# Reading a Minibinder Interface, One Mutation at a Time

One tyrosine gives this site its character. It sits in a loop of the target, a restriction endonuclease domain-containing protein, and side chains from two helices of a 93-residue minibinder gather around it. The effects on binding described here are estimated from modeled structures, as are the structures themselves, and none has been tested in the laboratory.

Target sequence: MCVRRFEIFADYFQFYVCDETYVTDTAALWSSDSDPMLAVGPDLIAIGTVRNMLVPVEVEILTTAPKPDADAWDQIRDCGLRLASGALIVFGCTDDPDQAERIAVPAGDYAARISHGGLNTLSEDGLDGDDRYRIQLWPGAVGPITVLKPRP

Starting binder sequence: GEERERVDEYYEAIDEYAEEKGLTEEEVAEIKKELEEEKFEDLPPELKEMIEKMSEGEARSFLVKLHEKYGDSEEFKKVRMLKVGVVMEAVRR

Computed backbone of the complex, before any changes:
Amino acid sequence: MCVRRFEIFADYFQFYVCDETYVTDTAALWSSDSDPMLAVGPDLIAIGTVRNMLVPVEVEILTTAPKPDADAWDQIRDCGLRLASGALIVFGCTDDPDQAERIAVPAGDYAARISHGGLNTLSEDGLDGDDRYRIQLWPGAVGPITVLKPRP
Amino acid sequence: GEERERVDEYYEAIDEYAEEKGLTEEEVAEIKKELEEEKFEDLPPELKEMIEKMSEGEARSFLVKLHEKYGDSEEFKKVRMLKVGVVMEAVRR
């Protein structure tokens, strides 16, 4: 189990978790039919945020599926991520991906659990809040987006 | 990392101005409110109508495309946070 914590500037209300060699076009990834806070390509997951500010992001690299902890989070989705290069990066929409910190992981297919918390804690101007974001990855089949807990 | 020339810097400038002038929280909120109203009025009517109909996902896509087309423009950088804020606030209403 490896846990990495980031402060990510979620420019344009989004940040990405992806393979270092990702080819997914992030502009094309979002659609009217997608989850409002999650858009998924084969080698990149786009996470929507409620603040266009520095937000806390936690990435957990696990060996098996995590136990449910739905009470701690406002919404939870499962999806998948292909990490063909064995290097994972986390960066905001306008960050330079070449400058992003790399997390070395075994190359292969991953199941993912994306958790959003503190979504209703924003100040009136939307700049301050306790919103937080967690991405859990473990070896497994790349599955479709599955709603484990809808946003209340 | 690199000093951010983004939304943080714009709102940080407002907060820095507020501290320098000794403004109350209510006065700062009024300044931010006035800026949002001016941002919305600066948009062409057709664009305003389009934005008001967007889902959150469409708004995120639109913002990425806007950055790809205009992100290096000095004119866009000066008003970027205003336009980004207007898009997301309209969608959330």

The tyrosine is the target's Tyr12. In the starting model, binder residues Leu63 and His67 on helix 5 and Arg80 and Val84 on helix 6 all pack against it. His67 also hydrogen-bonds to it, and Arg80 forms a salt bridge with the neighboring target Asp11.

Around this center, binder Arg60 reaches into the target's loops. Its side chain hydrogen-bonds to the backbone of Phe13, Pro36 and Thr49, while its own backbone bonds to Gln14. Ser61 bonds to the backbone of target Ala27 and packs on Trp30. Near the end of helix 6, Met88 and Arg92 rest on target Phe13, and Arg92 also packs on Val50 and bonds to its backbone.

Each variant below carries two mutations and is compared with the parent, the best design up to that point. A variant predicted to bind better becomes the next parent; otherwise the parent stays.

## 1. Arg60 to Asn and Arg92 to Lys

Our model estimates that Arg60 to Asn and Arg92 to Lys together diminish binding, so the parent stays. Both arginines touch the target directly: Arg60 through its hydrogen bonds to several loops and its packing on Trp30, Arg92 through Phe13 and Val50. The model does not settle on a reliable position for the variant, so no replacement contacts can be described. Asparagine is much shorter than arginine and uncharged, which probably makes Arg60's many contacts hard to replace. The separate cost of each mutation is unknown.

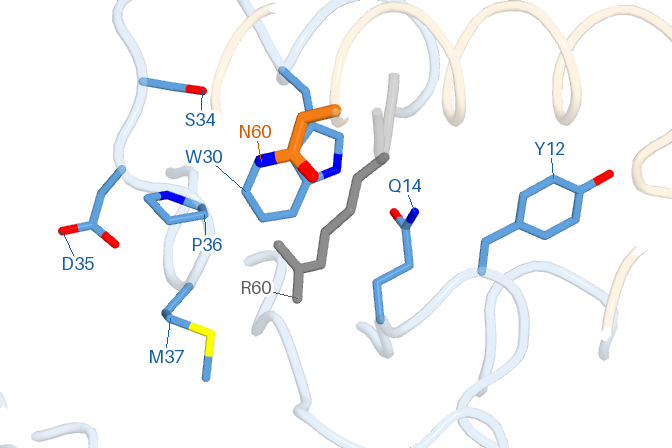
Close-up of Arg60 to Asn, with the old side chain gray, the new one orange and target residues including Tyr12, Gln14, Trp30 and Pro36 blue. Dashes in these pictures mark polar contacts in a single prediction; the text follows the consensus of the predictions, so the two can differ.

## 2. Val84 to Phe and Arg92 to Tyr

Variant with Val84 to Phe and Arg92 to Tyr, predicted effect: unfavorable for binding. The parent is kept. Val84 is a small hydrophobic residue on helix 6 that packs on target Tyr12 and Phe13, and Arg92 sits further along the same helix against Phe13 and Val50. The modeled placement of the variant is too uncertain to show what the new side chains touch. Phenylalanine is bulkier than valine and may not fit in the same space, while tyrosine gives up arginine's charge; the pair cannot say which matters more.

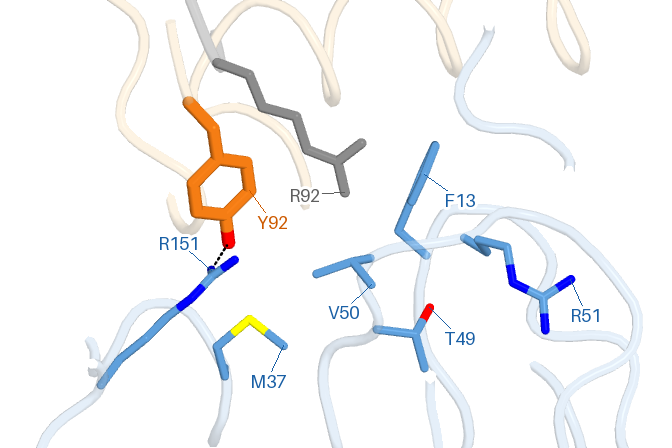
Close-up of Arg92 to Tyr, with target residues including Phe13, Thr49 and Val50.

## 3. Arg4 to His and Asp8 to Asn

If the binder takes on Arg4 to His and Asp8 to Asn, its engagement with the target will likely be preserved, at about the parent's level. The parent is unchanged. Arg4 lies on helix 1 and Asp8 in the loop that follows it, and neither holds a steady contact with the target before or after mutation. With no contact to lose, a neutral prediction is unsurprising.

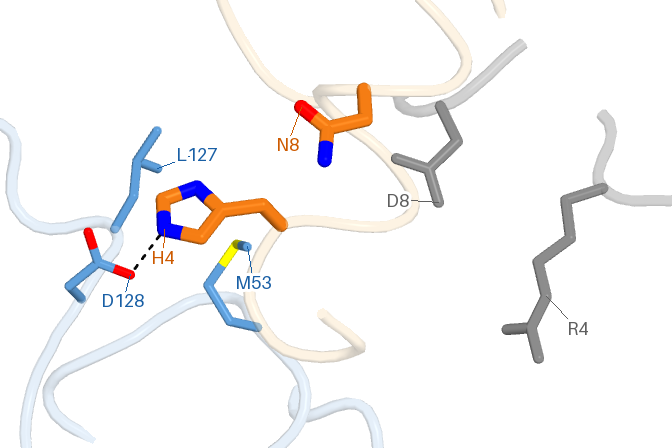
Close-up of Arg4 to His and Asp8 to Asn, the old binder laid onto the new pose, with target residues Met53, Leu127 and Asp128.

## 4. Leu63 to Val and Arg80 to Gln

Our model estimates that Leu63 to Val combined with Arg80 to Gln diminishes binding, and the parent remains. Both positions face target Tyr12: Leu63 packs on it from helix 5, and Arg80 packs on it from helix 6 while pairing with Asp11. The variant's position is not predicted with confidence. Glutamine is polar but uncharged, so it cannot keep the salt bridge to Asp11, a plausible part of the loss. Valine is also smaller than leucine, and the two effects are not separated.

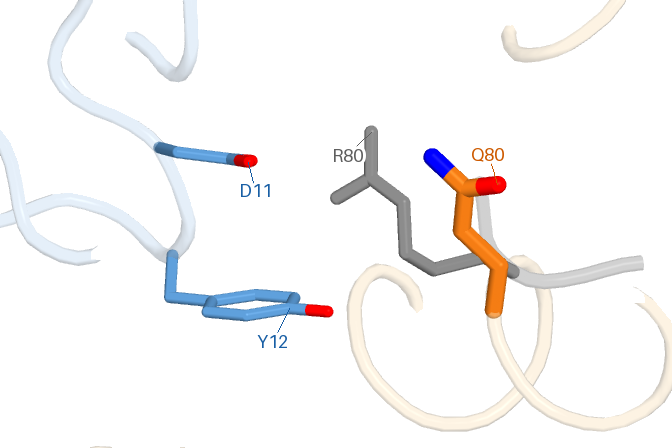
Close-up of Arg80 to Gln, with target residues Asp11 and Tyr12.

## 5. Asp8 to Glu and Tyr11 to Phe

Variant with Asp8 to Glu and Tyr11 to Phe, predicted effect: neutral for binding. The parent carries on as it is. Asp8 is in the loop after helix 1 and Tyr11 is on helix 2, and neither has a steady target contact in either model. The changes are also mild: glutamate keeps the negative charge, and phenylalanine keeps the aromatic ring while dropping the hydroxyl.

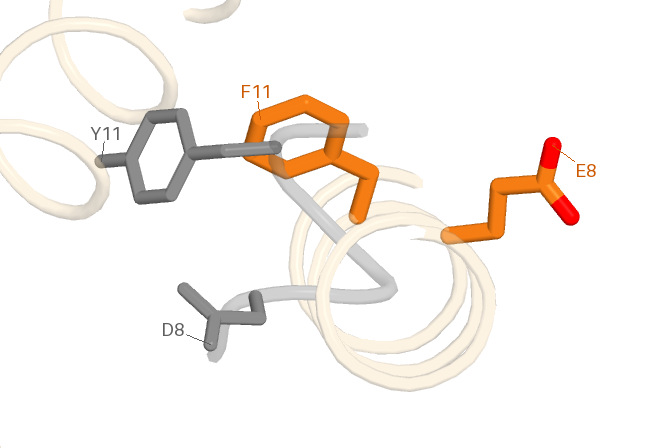
Close-up of Asp8 to Glu and Tyr11 to Phe, the old binder laid onto the new pose, with no target residue close enough to be drawn.

## 6. Ser61 to Phe and His67 to Tyr

If the binder takes on Ser61 to Phe and His67 to Tyr, its engagement with the target will likely be impaired, so the parent stays. Ser61 hydrogen-bonds to the backbone of target Ala27 and packs on Trp30. Two turns along helix 5, His67 bonds to Tyr12 and packs on it and on Thr94. The variant has no dependable modeled pose. Phenylalanine is far larger than serine and has no hydroxyl to hydrogen-bond with, which may explain some of the loss, but the share due to His67 is unknown.

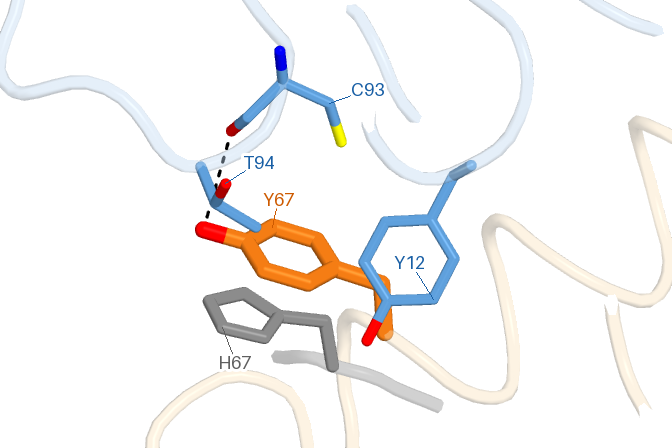
Close-up of His67 to Tyr, with target residues Tyr12, Cys93 and Thr94.

## 7. Arg4 to Lys and Val64 to Asn

Our model estimates that Arg4 to Lys and Val64 to Asn do not appreciably change binding, and the parent is retained. Arg4 again has no steady contact, with or without the mutation. Val64, on helix 5, packs on target Ala27. Asparagine keeps that packing and adds hydrogen bonds to Gln14 and to the backbone of Thr26, but the backbone bond from binder Arg60 to Gln14 disappears. The gain and the loss may roughly cancel.

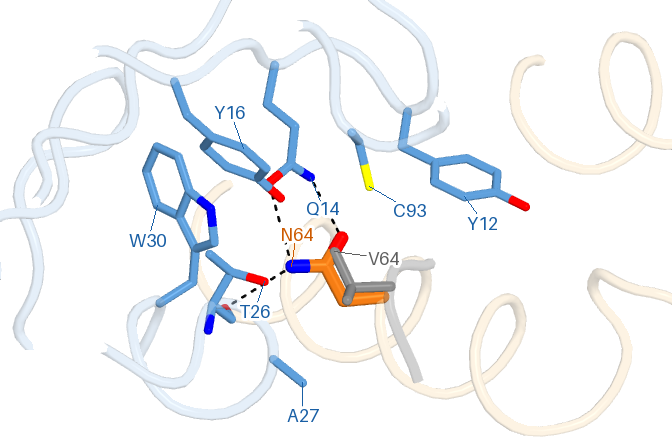
Close-up of Val64 to Asn, with target residues including Gln14, Thr26 and Ala27.

## 8. Glu36 to Ile and Tyr70 to Phe

Variant with Glu36 to Ile and Tyr70 to Phe, predicted effect: favorable for binding, by a clear step. Both mutations are carried forward in a new parent. Glu36 is on helix 3 and Tyr70 on helix 5, yet neither has a steady contact with the target before or after. Both changes make the side chain more hydrophobic, but the contacts do not explain the improvement.

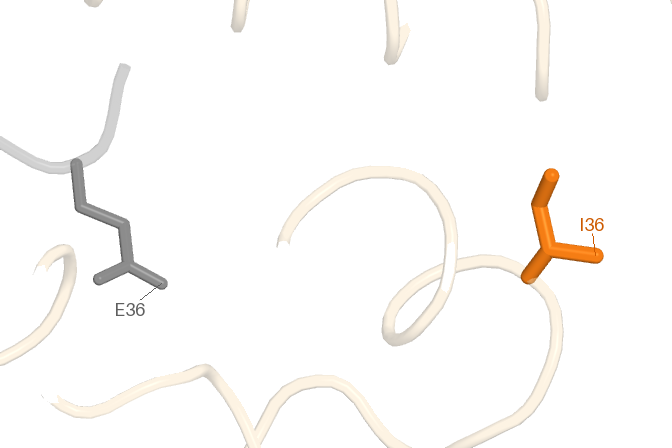
Close-up of Glu36 to Ile, the old binder laid onto the new pose, with no target residue close enough to be drawn.

## 9. Glu68 to Arg and Val84 to Phe

If the binder takes on Glu68 to Arg and Val84 to Phe, its engagement with the target will likely be impaired. The parent, with Ile36 and Phe70, stays. Glu68, on helix 5, lies close to target Asp25, so two negative charges sit near each other; arginine would in principle reverse that clash. Val84 packs on Tyr12 and Phe13, and its replacement by phenylalanine also features in variant 2, which is likewise predicted to be weaker. The added bulk at 84 is a reasonable suspect, but the model gives no trustworthy pose, and both tests include a second mutation.

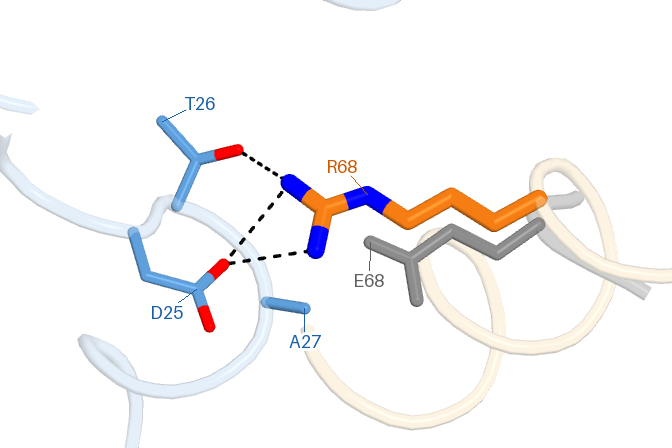
Close-up of Glu68 to Arg, with target residues Asp25, Thr26 and Ala27.

## 10. Gly57 to Leu and Glu58 to Lys

Our model estimates that Gly57 to Leu with Glu58 to Lys diminishes binding by a large margin, and the parent stays. Gly57, at the start of helix 5, only grazes target Trp30, Ser31, Ser34 and Pro36, while neighboring Glu58 packs on Ser32. The variant's arrangement cannot be read reliably. Leucine puts a sizable side chain where glycine has none, so crowding is a likely contributor, though the charge reversal at 58 may count too.

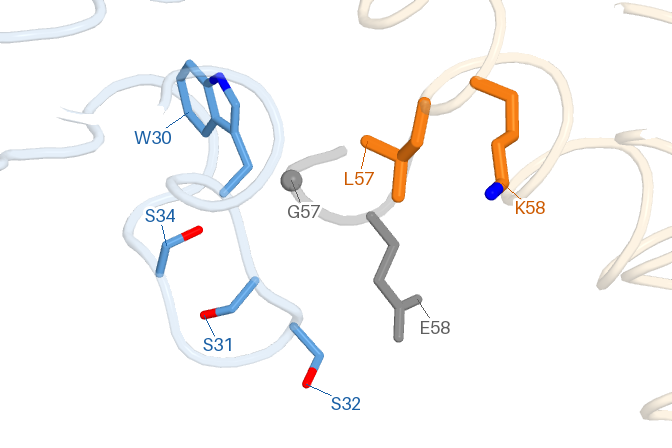
Close-up of Gly57 to Leu and Glu58 to Lys, the variant laid onto the earlier design's pose, with target residues Trp30, Ser31, Ser32 and Ser34.

## 11. Leu63 to Ala and Arg80 to Phe

Variant with Leu63 to Ala and Arg80 to Phe, predicted effect: unfavorable for binding. The parent holds. These are the two Tyr12 neighbors from variant 4, now with different replacements. Alanine offers less hydrophobic surface than leucine, and phenylalanine could still pack on an aromatic ring but cannot pair with Asp11. No firm pose emerges. Both pairs lose the arginine's charge and shrink the leucine, so either change could be responsible.

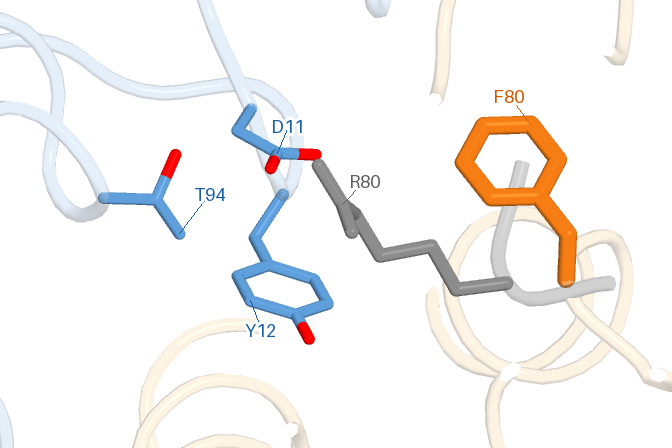
Close-up of Arg80 to Phe, with target residues Asp11, Tyr12 and Thr94.

## 12. Gly57 to His and Glu58 to Asp

If the binder takes on Gly57 to His and Glu58 to Asp, its engagement with the target will likely be impaired, and the parent stays. Aspartate keeps the negative charge of Glu58 on a shorter side chain, so loss of charge cannot be the reason here. Histidine, like the leucine of variant 10, adds bulk at Gly57, beside Trp30 and the serines of the target loop. Crowding there fits both results, though position 58 changes each time and the variant's contacts remain unclear.

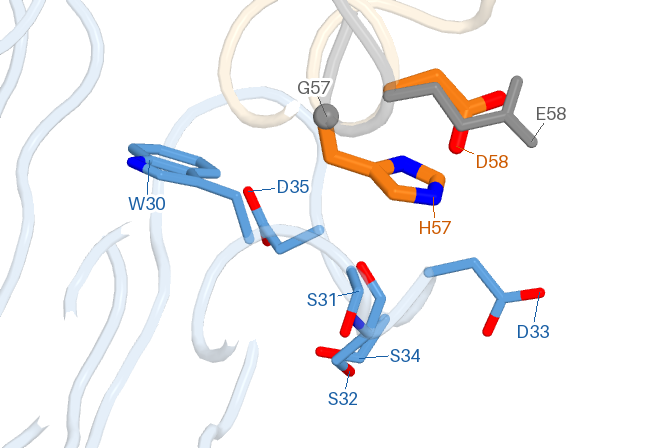
Close-up of Gly57 to His and Glu58 to Asp, with target residues including Trp30, Ser31, Ser32 and Asp35.

## 13. Ser55 to His and Glu58 to Leu

Our model estimates that Ser55 to His and Glu58 to Leu diminish binding, leaving the parent in place. Ser55, in the loop before helix 5, makes only light contact with target Ser31 and Ser32, and Glu58 packs on Ser32. Leucine swaps a charged side chain for a hydrophobic one beside a polar serine, which may suit the spot poorly. Histidine is also much larger than serine, and without a confident pose the two causes stay entangled.

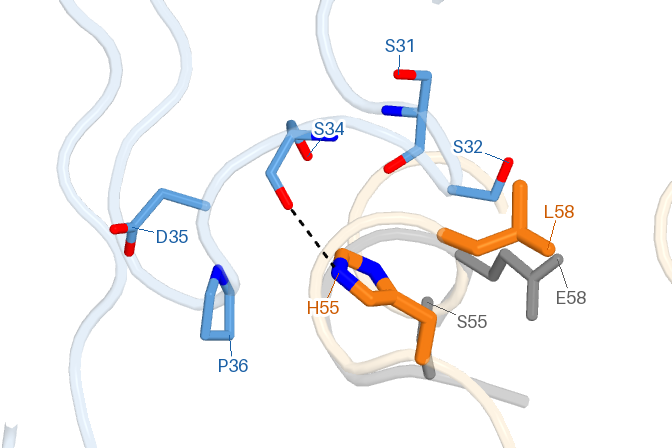
Close-up of Ser55 to His and Glu58 to Leu, with target residues including Ser31, Ser32 and Pro36.

## 14. Asp42 to Asn and Glu89 to Tyr

Variant with Asp42 to Asn and Glu89 to Tyr, predicted effect: favorable for binding, by a large margin. Both mutations enter the new parent. Neither Asp42, on helix 3, nor Glu89, on helix 6, steadily touches the target before or after. The differences appear elsewhere: binder Arg6 now packs on target Phe9 and forms a salt bridge with Asp95, and Ala29 packs on Asp125, while Arg92 loses its packing on Phe13. The new pairing of opposite charges may help, but how the mutations bring it about is not evident.

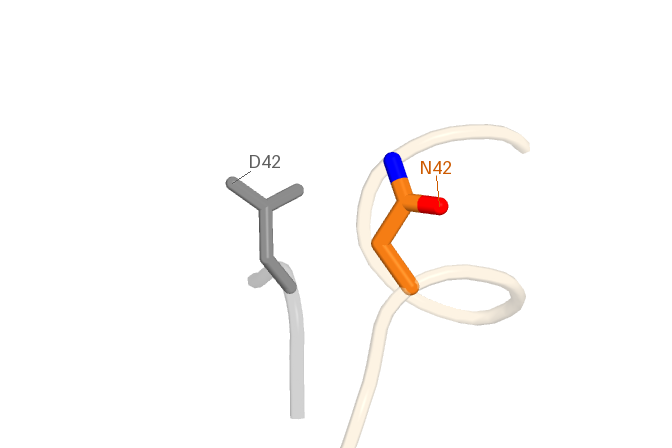
Close-up of Asp42 to Asn, with no target residue close enough to be drawn.

## 15. Lys39 to Gln and Met81 to Arg

If the binder takes on Lys39 to Gln and Met81 to Arg, its engagement with the target will likely be enhanced, by a clear step, and both become part of the parent. Lys39, on helix 3, has no steady contact in either form. Met81, on helix 6, packs on target Phe9 and Met53; arginine keeps Met53 but gives up Phe9. Losing a contact does not account for a better prediction, so the reason stays open.

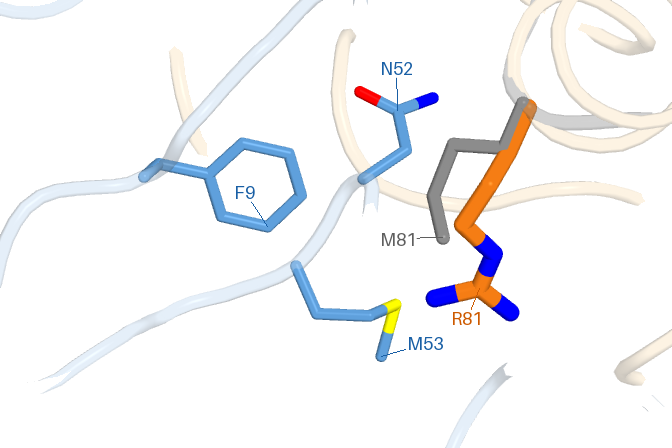
Close-up of Met81 to Arg, with target residues Phe9, Asn52 and Met53.

## 16. Glu5 to Asp and Glu68 to Ala

Our model estimates that Glu5 to Asp and Glu68 to Ala do not noticeably change binding, and the parent stays. Glu5, on helix 1, is away from the target and keeps its charge as aspartate. Alanine at 68 removes the negative charge near target Asp25 and makes no steady contact of its own. The like-charge proximity therefore seems to cost little in this model.

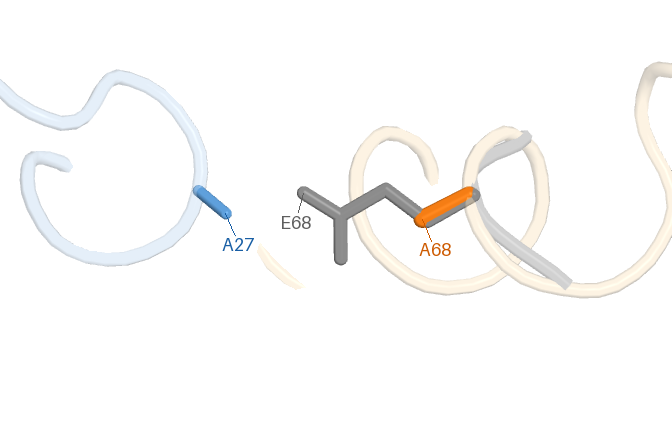
Close-up of Glu68 to Ala, with target residue Ala27.

## 17. Glu30 to Arg and Glu56 to Pro

Variant with Glu30 to Arg and Glu56 to Pro, predicted effect: neutral for binding. The parent is kept. Glu30, on helix 3, sits near target Glu124, an unfavorable pairing of like charges. Arginine there only skims Glu124, and the salt bridge from binder Lys33 to that same residue is lost, which may offset any benefit. At the start of helix 5, proline packs on target Pro36 just as glutamate does.

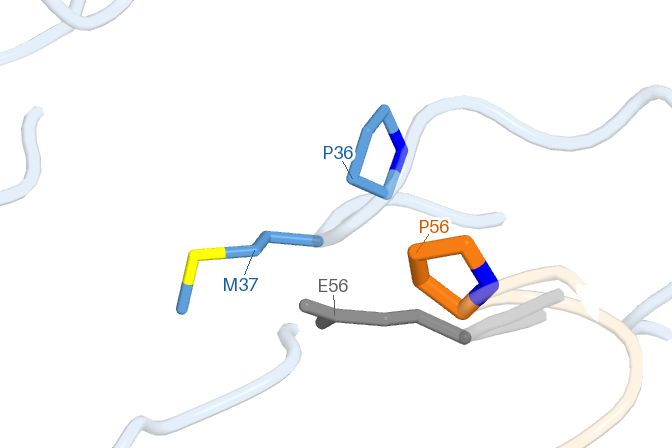
Close-up of Glu56 to Pro, with target residues Pro36 and Met37.

## The final design

The best design by these predictions is the parent from variant 15, expected to bind far better than the start. It carries Ile36, Gln39, Asn42, Phe70, Arg81 and Tyr89.

Final binder sequence: GEERERVDEYYEAIDEYAEEKGLTEEEVAEIKKELIEEQFENLPPELKEMIEKMSEGEARSFLVKLHEKFGDSEEFKKVRRLKVGVVMYAVRR

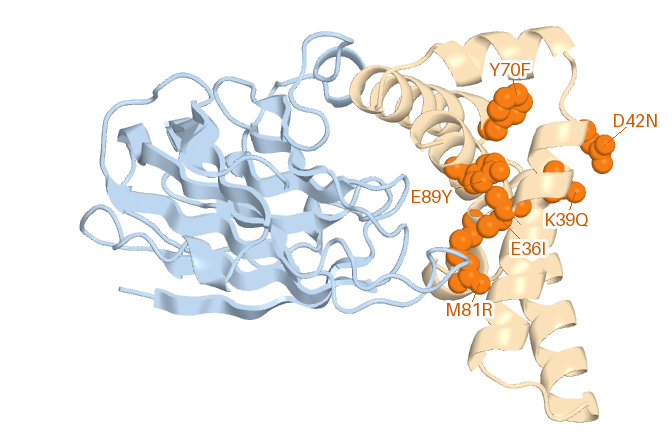
The whole final complex, with the target pale blue, the binder pale orange and the side chains that differ from the start shown as orange spheres.

## What this target wants from a binder

The predictions favor keeping the cluster around target Tyr12. Position 63 appears to want a leucine-sized hydrophobic residue, and position 80 a positive charge facing Asp11, although the two always change together. Position 84 seems to prefer compact valine over phenylalanine, again only in paired tests. Ser61 and His67 are best left alone until each is tested separately.

Arginine at 60 looks valuable for its long, charged side chain, which bonds to the backbone of several target loops. Arginine at 92 also looks worth keeping for its backbone hydrogen bonds, since neither lysine nor tyrosine appears in a successful pair. At the start of helix 5, the predictions advise against bulk at Gly57 and support keeping Glu58, with the same caution about paired changes.

Other contact positions are more forgiving. Position 64 accepts valine or asparagine, 68 accepts alanine, and 56 accepts proline, all without a noticeable predicted change. The target's acidic residues make positive side chains attractive, as with Arg6 and Asp95 or Lys33 and Glu124, but adding charge is no guarantee of a gain.

Finally, five of the six accepted mutations have no steady target contact. Positions away from the interface deserve attention too, even when the contacts cannot say why they help.